Engineer: How does a small protein bind a surface where leucines and tryptophans lie among charged side chains? That is the problem a site on the HipA N-terminal subdomain 1 domain-containing protein poses for our 67-residue minibinder.

The target is: MQRAGKVFFKDIIAGIVWQDEDGYGFVYDEQYLQSANPIPVSFTLPLRSEAYRSNTMIPFFDGLIPEGWLLDIAVKNWKLNERDRMGLLLSACRDCIGAVSIQAIESNEIT

The starting binder is: MNIPEEAFREVVRLLEKAKAAIEANPDGPVEDAFRYFLRALRIFRENGQSDEALLELMKEIFGEYVN

The predicted pose of the binder on its target:
């Protein structure tokens, strides 16, 4: 894993989203899955123990990234990289978007 | 502009924090500016303000950083 973030649903850790050499992943936290009434972070990501894997940013998370003129300003004026979907996710989603927020994990703390 | 004074002050505060972040890191990506701008935009939209109104305020505060 080169970069990762803790995914919170209503301020409770729900899982980990990450990028590595093979693409992107998301996995639900086991304690979250074993809670009394777990709720999926999206109906497109049903609750399960197995990781989700994708060659591109997983659509639910990609949909959290601002698009259009907002992103254009950031790329043009603040030297952000539009193709770096993981970097944009970690910077844009620290504050909650609906019930979801994402807290970056320092890369030196990931094996 | 029909926005509560306290909400407007918070928008200005966020935009000034974005400007400061840009000035502190002139040669690299400025992720904090993106985050502060998004928070300001959400406040404007929640108070019925147009995106164009925010852009005009940004030009007043930033000058050329948002062209």
């Amino acid at each position: 894993m080169q970069r990762a973030g803790k995914v919170f649903f209503k301020d409770i850790i729900a899982g980990i989203v990450w990028q590595d050499e093979d693409g992107y992943g998301f996995v639900y936290d086991e304690q979250y899955l074993q809670s009394a009434n777990p709720i999926p972070v999206s109906f497109t990501l049903p609750l399960r123990s197995e990781a989700y894997r994708s060659n591109t940013m997983i659509p639910f998370f990609d949909g959290l990234i601002p698009e259009g003129w907002l992103l254009d300003i950031a790329v043009k004026n603040w030297k952000l990289n539009e193709r770096d979907r993981m970097g944009l996710l970690l910077s844009a989603c620290r504050d909650c978007i609906g019930a979801v927020s994402i807290q970056a994990i320092e890369s030196n703390e990931i094996t | 502009m029909n926005i509560p004074e306290e909400a407007f002050r918070e928008v200005v505060r966020l935009l000034e924090k974005a400007k400061a972040a840009i000035e502190a890191n002139p040669d690299g990506p400025v992720e904090d500016a993106f985050r502060y701008f998004l928070r300001a935009l959400r406040i404007f939209r929640e108070n019925g303000q147009s995106d164009e109104a925010l852009l005009e305020l940004m030009k007043e505060i930033f000058g050329e950083y948002v062209n």

Analyst: Every structure and binding outcome here is computed rather than measured. Each design mutates the best binder so far, the incumbent.

Engineer: How would you describe the impact of F34L on binding?

Analyst: Negative, most likely. Binder Phe34, on helix 2, lies against target Pro66, Ala74, Trp78, Leu80, Leu88 and Ala92. With leucine, no reliable binding arrangement emerges, perhaps because it cannot fill this broad hydrophobic patch. The start remains the incumbent.

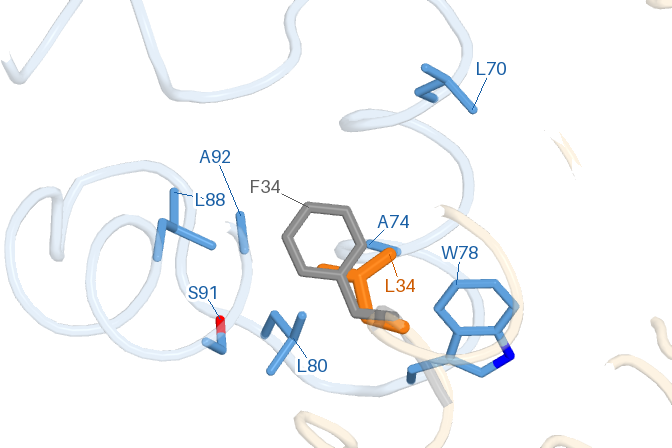
F34L laid onto the earlier design's pose near target Trp78, Leu80 and Leu88, with the old side chain gray, the new one orange and target residues blue. The close-ups each come from a single predicted structure, whose polar contacts are dashed; a bond that most other predictions lack is treated as absent in the text.

Engineer: If F37Y were made, would binding suffer?

Analyst: Yes, it is predicted to. Binder Phe37, on helix 2, touches target Trp69, Leu70 and Trp78, whereas the variant cannot be placed with confidence. There may be no room for the added hydroxyl, and the mutation is dropped.

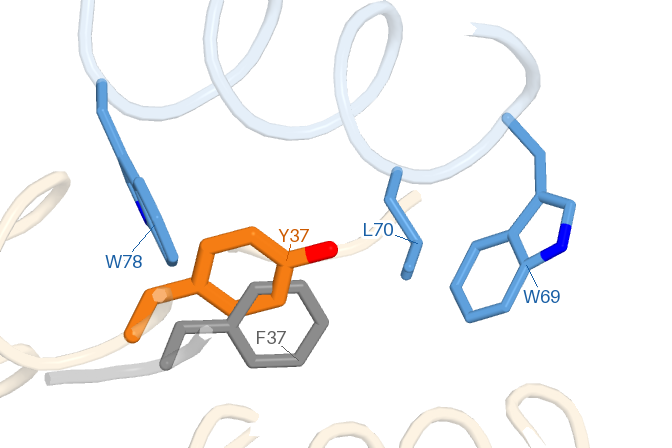
F37Y with target Trp69, Leu70 and Trp78.

Engineer: What consequence do E31Y, R39E and L41Q have together?

Analyst: Predicted binding becomes stronger, making this the incumbent. All three sit on helix 2. Where binder Glu31 meets only target Ser91, Tyr31 also covers Leu80, Gly87 and Leu88 and hydrogen-bonds to Asp84. Binder Glu39 replaces a salt bridge to target Asp95 with like-charge proximity, and position 41 shifts from target Trp69 to Leu70. The tyrosine plausibly outweighs the charge penalty, but its effect is not isolated.

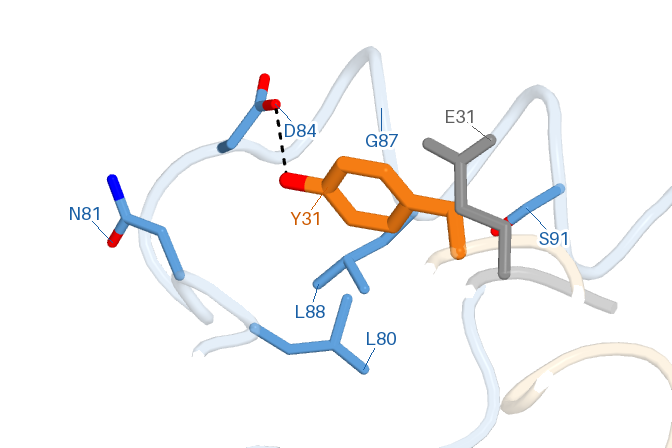
E31Y with target Leu80, Asp84, Leu88 and Ser91.

Engineer: How do P29F and L54S alter recognition of the target?

Analyst: Modelled recognition worsens sharply. In the incumbent, loop residue Pro29 rests on target Leu80, and Leu54 of helix 3 on target Trp69. The variant has no dependable pose and is dropped. Crowding in the loop or lost hydrophobic cover could be responsible.

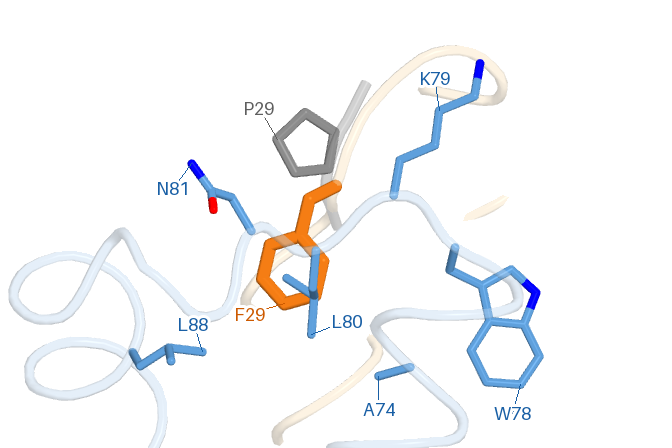
P29F laid onto the earlier design's pose, near target Trp78, Lys79 and Leu80.

Engineer: What is the impact of V30A, F34E and R35Y?

Analyst: Strongly negative, most likely, so the incumbent stays. Its Val30 grazes target Trp78 and Leu80, its Phe34 sits among target leucines, and its Arg35 meets target Ser91 and Arg94. No convincing complex appears for the variant. Burying a carboxylate at 34 is a likely cost, though the other mutations may contribute.

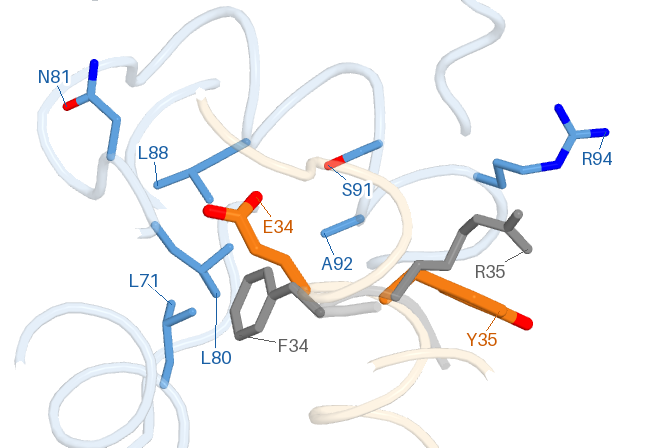
F34E and R35Y with target Leu80, Leu88, Ser91 and Arg94.

Engineer: Would binding suffer with F37A?

Analyst: No, it is predicted to improve greatly, and Ala37 is carried forward. Alanine still touches target Leu70 and Trp78. Binder Val30 regains a backbone hydrogen bond with target Trp78, and binder Ala33 its packing there, both present in the start. Binder Phe34 also reaches target Ala74. The ring at 37 may have kept its neighbours from settling against the target.

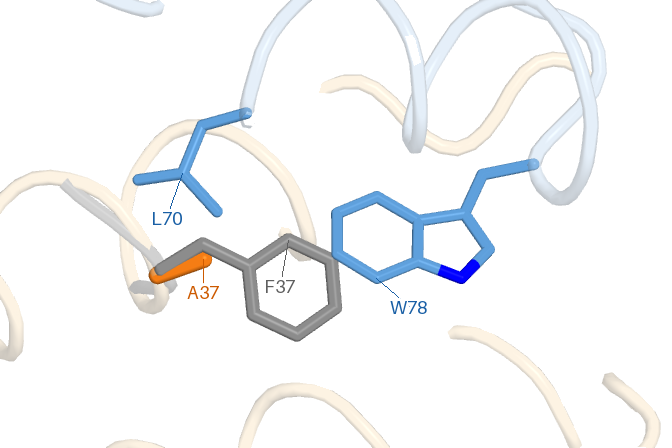
F37A with target Leu70 and Trp78.

Engineer: What do Q41E and D51V do to binding?

Analyst: It becomes weaker in the prediction, so neither is kept. Binder Gln41 leans on target Leu70, while glutamate only skims Leu70 and Trp69. On helix 3, Val51 still touches target Trp69 but cannot accept the hydrogen bond that aspartate does. Either loss could matter.

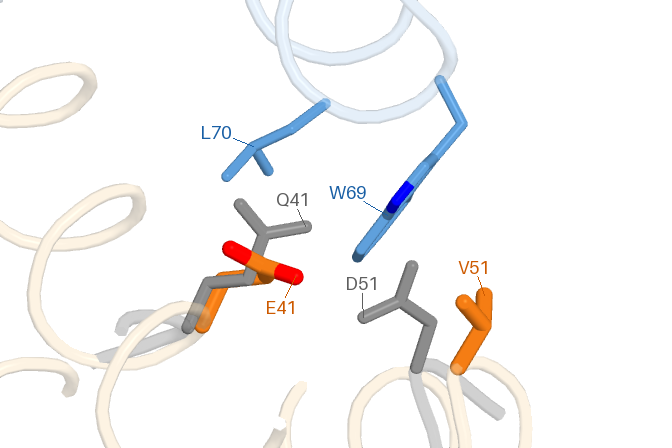
Q41E and D51V with target Trp69 and Leu70.

Engineer: How does E39H alter recognition?

Analyst: Predicted recognition is about the same, and the incumbent stands. Histidine removes the negative charge beside target Asp95 but hardly touches that residue. Relieving this repulsion alone seems to buy little.

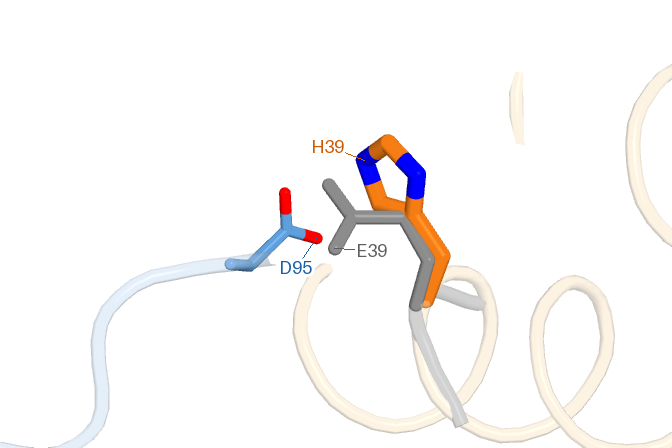
E39H with target Asp95.

Engineer: How would you describe the impact of E39N with D51L?

Analyst: Negative, most likely, so both are dropped. Binder Asn39 replaces the repulsion with a hydrogen bond to target Asp95, but binder Leu51 loses the hydrogen bond to target Trp69 and most of the packing. The loss at 51 may outweigh the new bond.

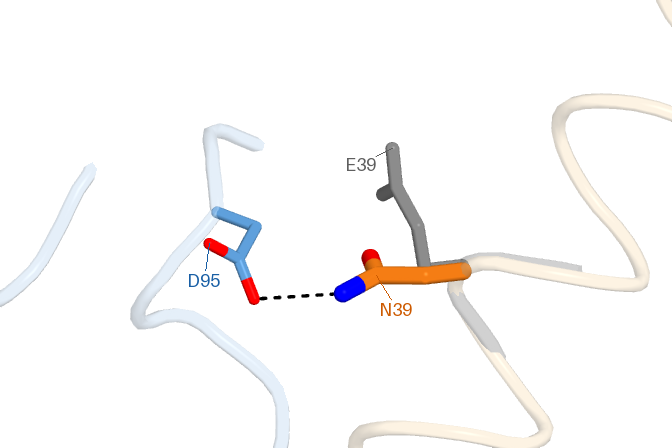
E39N with target Asp95.

Engineer: If F34Q were made, would binding suffer?

Analyst: Yes, predicted binding suffers badly. Glutamine keeps contact with target Ala74 and Leu80 and hydrogen-bonds to Ser91, but gives up Leu70, Leu71, Leu88 and Ala92. A polar bond apparently cannot replace a buried aromatic ring, so the binder keeps Phe34.

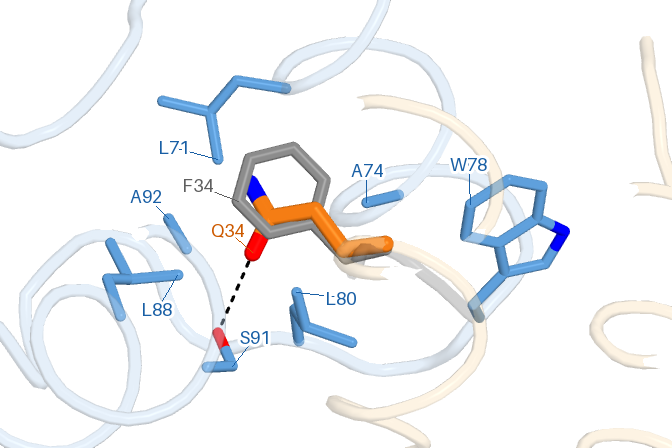
F34Q with target Leu71, Ala74, Leu80, Leu88 and Ser91.

Engineer: What consequence do R35S and E39R have?

Analyst: Binding is expected to strengthen, and this becomes the incumbent. Binder Arg35 holds a positive charge near target Arg94, whereas serine hydrogen-bonds to that arginine and to the backbone of target Ser91. Binder Arg39 turns repulsion from target Asp95 into a salt bridge. Binder Asp32 also pairs with target Arg94, and binder Arg42 bonds to the backbone of target Cys96. Better charge matching is the likely reason, though neither mutation can take sole credit.

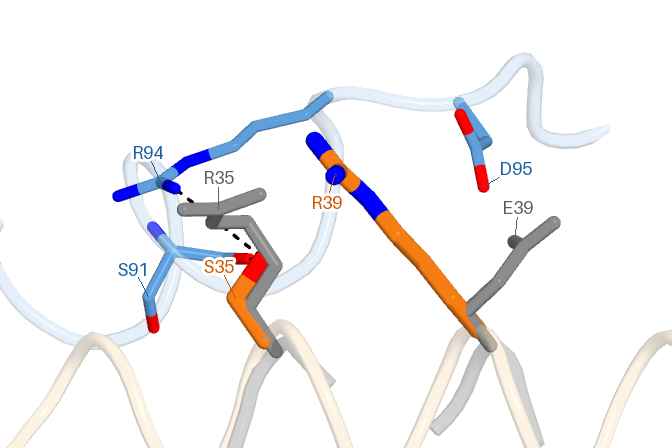
R35S and E39R with target Ser91, Arg94 and Asp95.

Engineer: How does Y65M affect recognition?

Analyst: It is essentially unchanged in the prediction, and the binder keeps Tyr65. Either residue in this loop makes a backbone hydrogen bond to target Trp78, which may be why the side chain matters little.

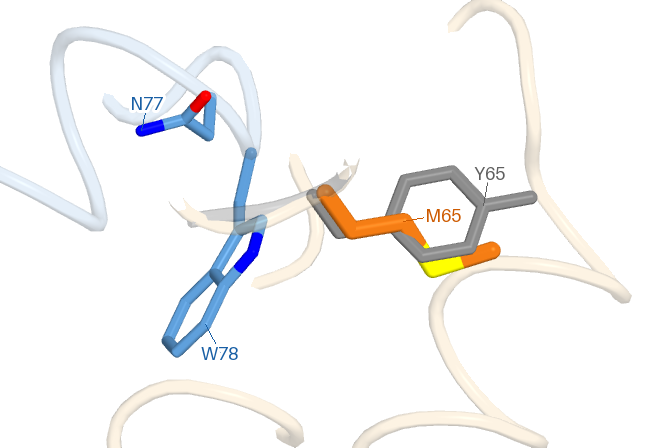
Y65M with target Asn77 and Trp78.

Engineer: What is the impact of D51Q and N67T?

Analyst: Negative, most likely, so neither is kept. Binder Gln51 preserves the hydrogen bond and packing with target Trp69. At the binder's tail, Thr67 retains backbone bonds to target Lys76 and Asn77 and adds a hydrogen bond to Asn77. These contacts do not explain the decline.

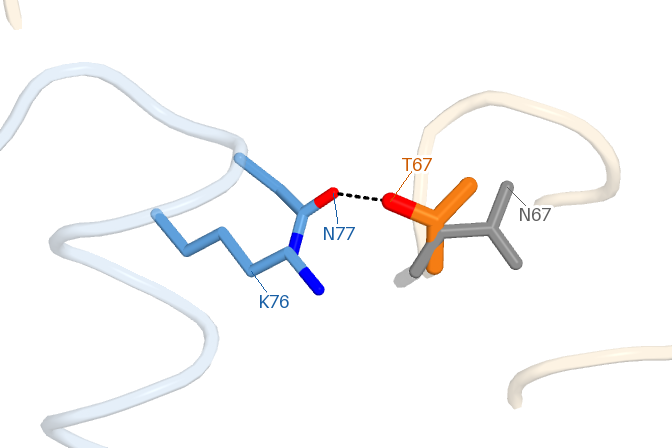
N67T with target Lys76 and Asn77.

Engineer: Would binding suffer with I22W, A37L and N67Q?

Analyst: Yes, severely, by the prediction, and the incumbent stays. Binder Trp22, on helix 1, and Leu37 still touch target Trp78, but binder Val30 and Ala33 lose their hold on it. Binder Gln67 loses the tail's backbone bonds, and Ser35 its bond to target Arg94. Extra bulk around target Trp78 may push the binder away, though no single mutation is isolated.

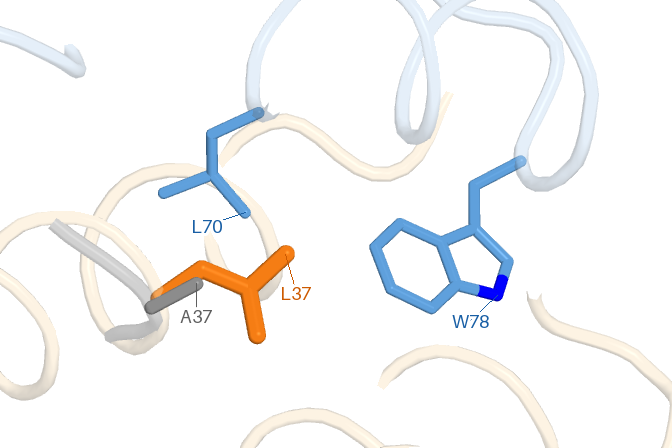
A37L with target Leu70 and Trp78.

Engineer: What follows for binding from I22G, Y31T and A33F?

Analyst: Computed binding becomes far weaker, so all are dropped. The incumbent's Ile22 and Ala33 flank target Trp78, while its Tyr31 spans target Leu80 and Leu88 and bonds to Asp84 and the Asn81 backbone. The variant's placement is uncertain. Glycine and threonine probably remove packing, while phenylalanine may crowd the tryptophan.

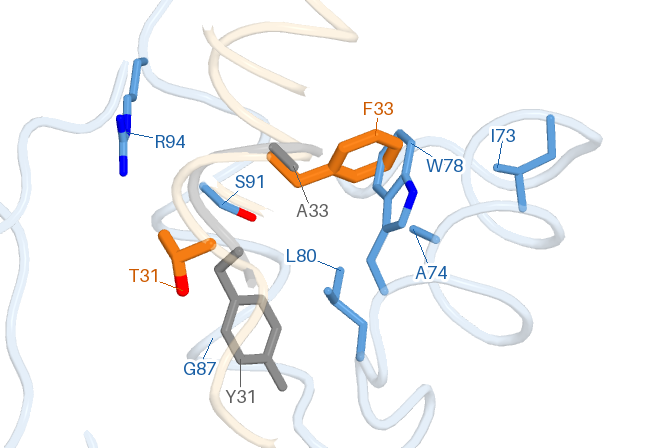
Y31T and A33F laid onto the earlier design's pose, near target Trp78, Leu80 and Ser91.

Engineer: How does Q41W alter recognition?

Analyst: Modelled recognition worsens, and the binder keeps Gln41. Tryptophan touches target Trp69 as well as Leu70, while binder Arg42 moves its hydrogen bond from the backbone of target Cys96 to that of Ala92. That shift might be costly, but the contacts give no clear cause.

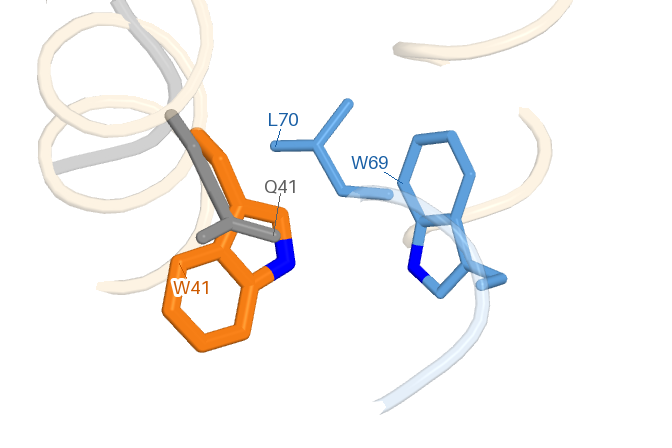
Q41W with target Trp69 and Leu70.

Engineer: How would you describe the impact of V30F?

Analyst: Strongly negative, most likely, so Val30 stays in the binder's loop. Phenylalanine keeps the backbone bond with target Trp78 and adds packing against Trp78 and Lys79. However, binder Tyr31 stops packing against target Asp84, and binder Ser35 loses its bond to target Arg94. Accommodating the ring may displace helix 2.

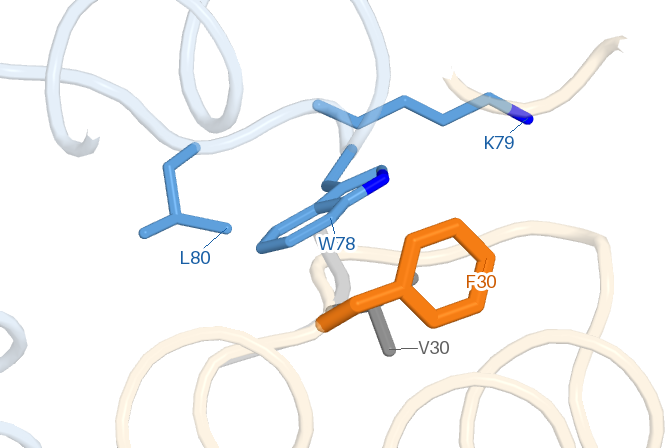
V30F with target Trp78, Lys79 and Leu80.

Engineer: If F62M were made, would binding suffer?

Analyst: No, it is predicted to improve, making this the incumbent. Both side chains reach target Trp78 from helix 3, and binder Val66 loses contact with target Ile73. Flexible methionine may fit the tryptophan more easily, but the contacts alone do not account for the gain.

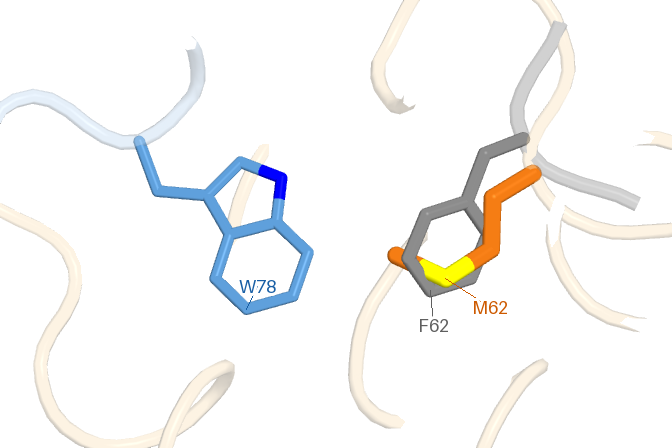
F62M with target Trp78.

Engineer: Which design is best overall?

Analyst: This incumbent, whose modelled interface is confident and whose predicted binding is far better than the start's. It carries E31Y, R35S, F37A, L41Q and F62M, with position 39 back at arginine.

Its sequence is: MNIPEEAFREVVRLLEKAKAAIEANPDGPVYDAFSYALRAQRIFRENGQSDEALLELMKEIMGEYVN

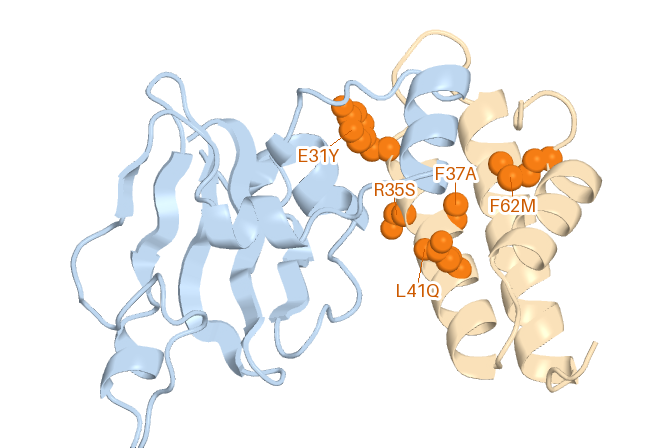
The whole final complex, target pale blue and binder pale orange, with side chains that differ from the start as orange spheres.

Engineer: What does this target want from a binder?

Analyst: The predictions favor a hydrophobic centre, with binder Phe34 and Leu38 against the target's leucine-rich patch and binder Tyr31 extending that cover while bonding to target Asp84. Around target Trp78, they favor small binder residues at 33 and 37, packing from Ile22, Met58 and Met62, and a backbone bond from Val30. Target Trp69 is met by binder Leu54 and Leu55 and a hydrogen bond from Asp51.

At the polar edge, they favor binder Ser35 near target Ser91 and Arg94, together with binder Arg39 opposite target Asp95. Support for positions 22, 31, 33, 35, 51 and 54, and for arginine at 39, comes from combined mutations, so it is less certain. The predictions argue most directly against a smaller or polar residue at binder position 34, aromatic bulk at 30 or 37, and tryptophan at 41.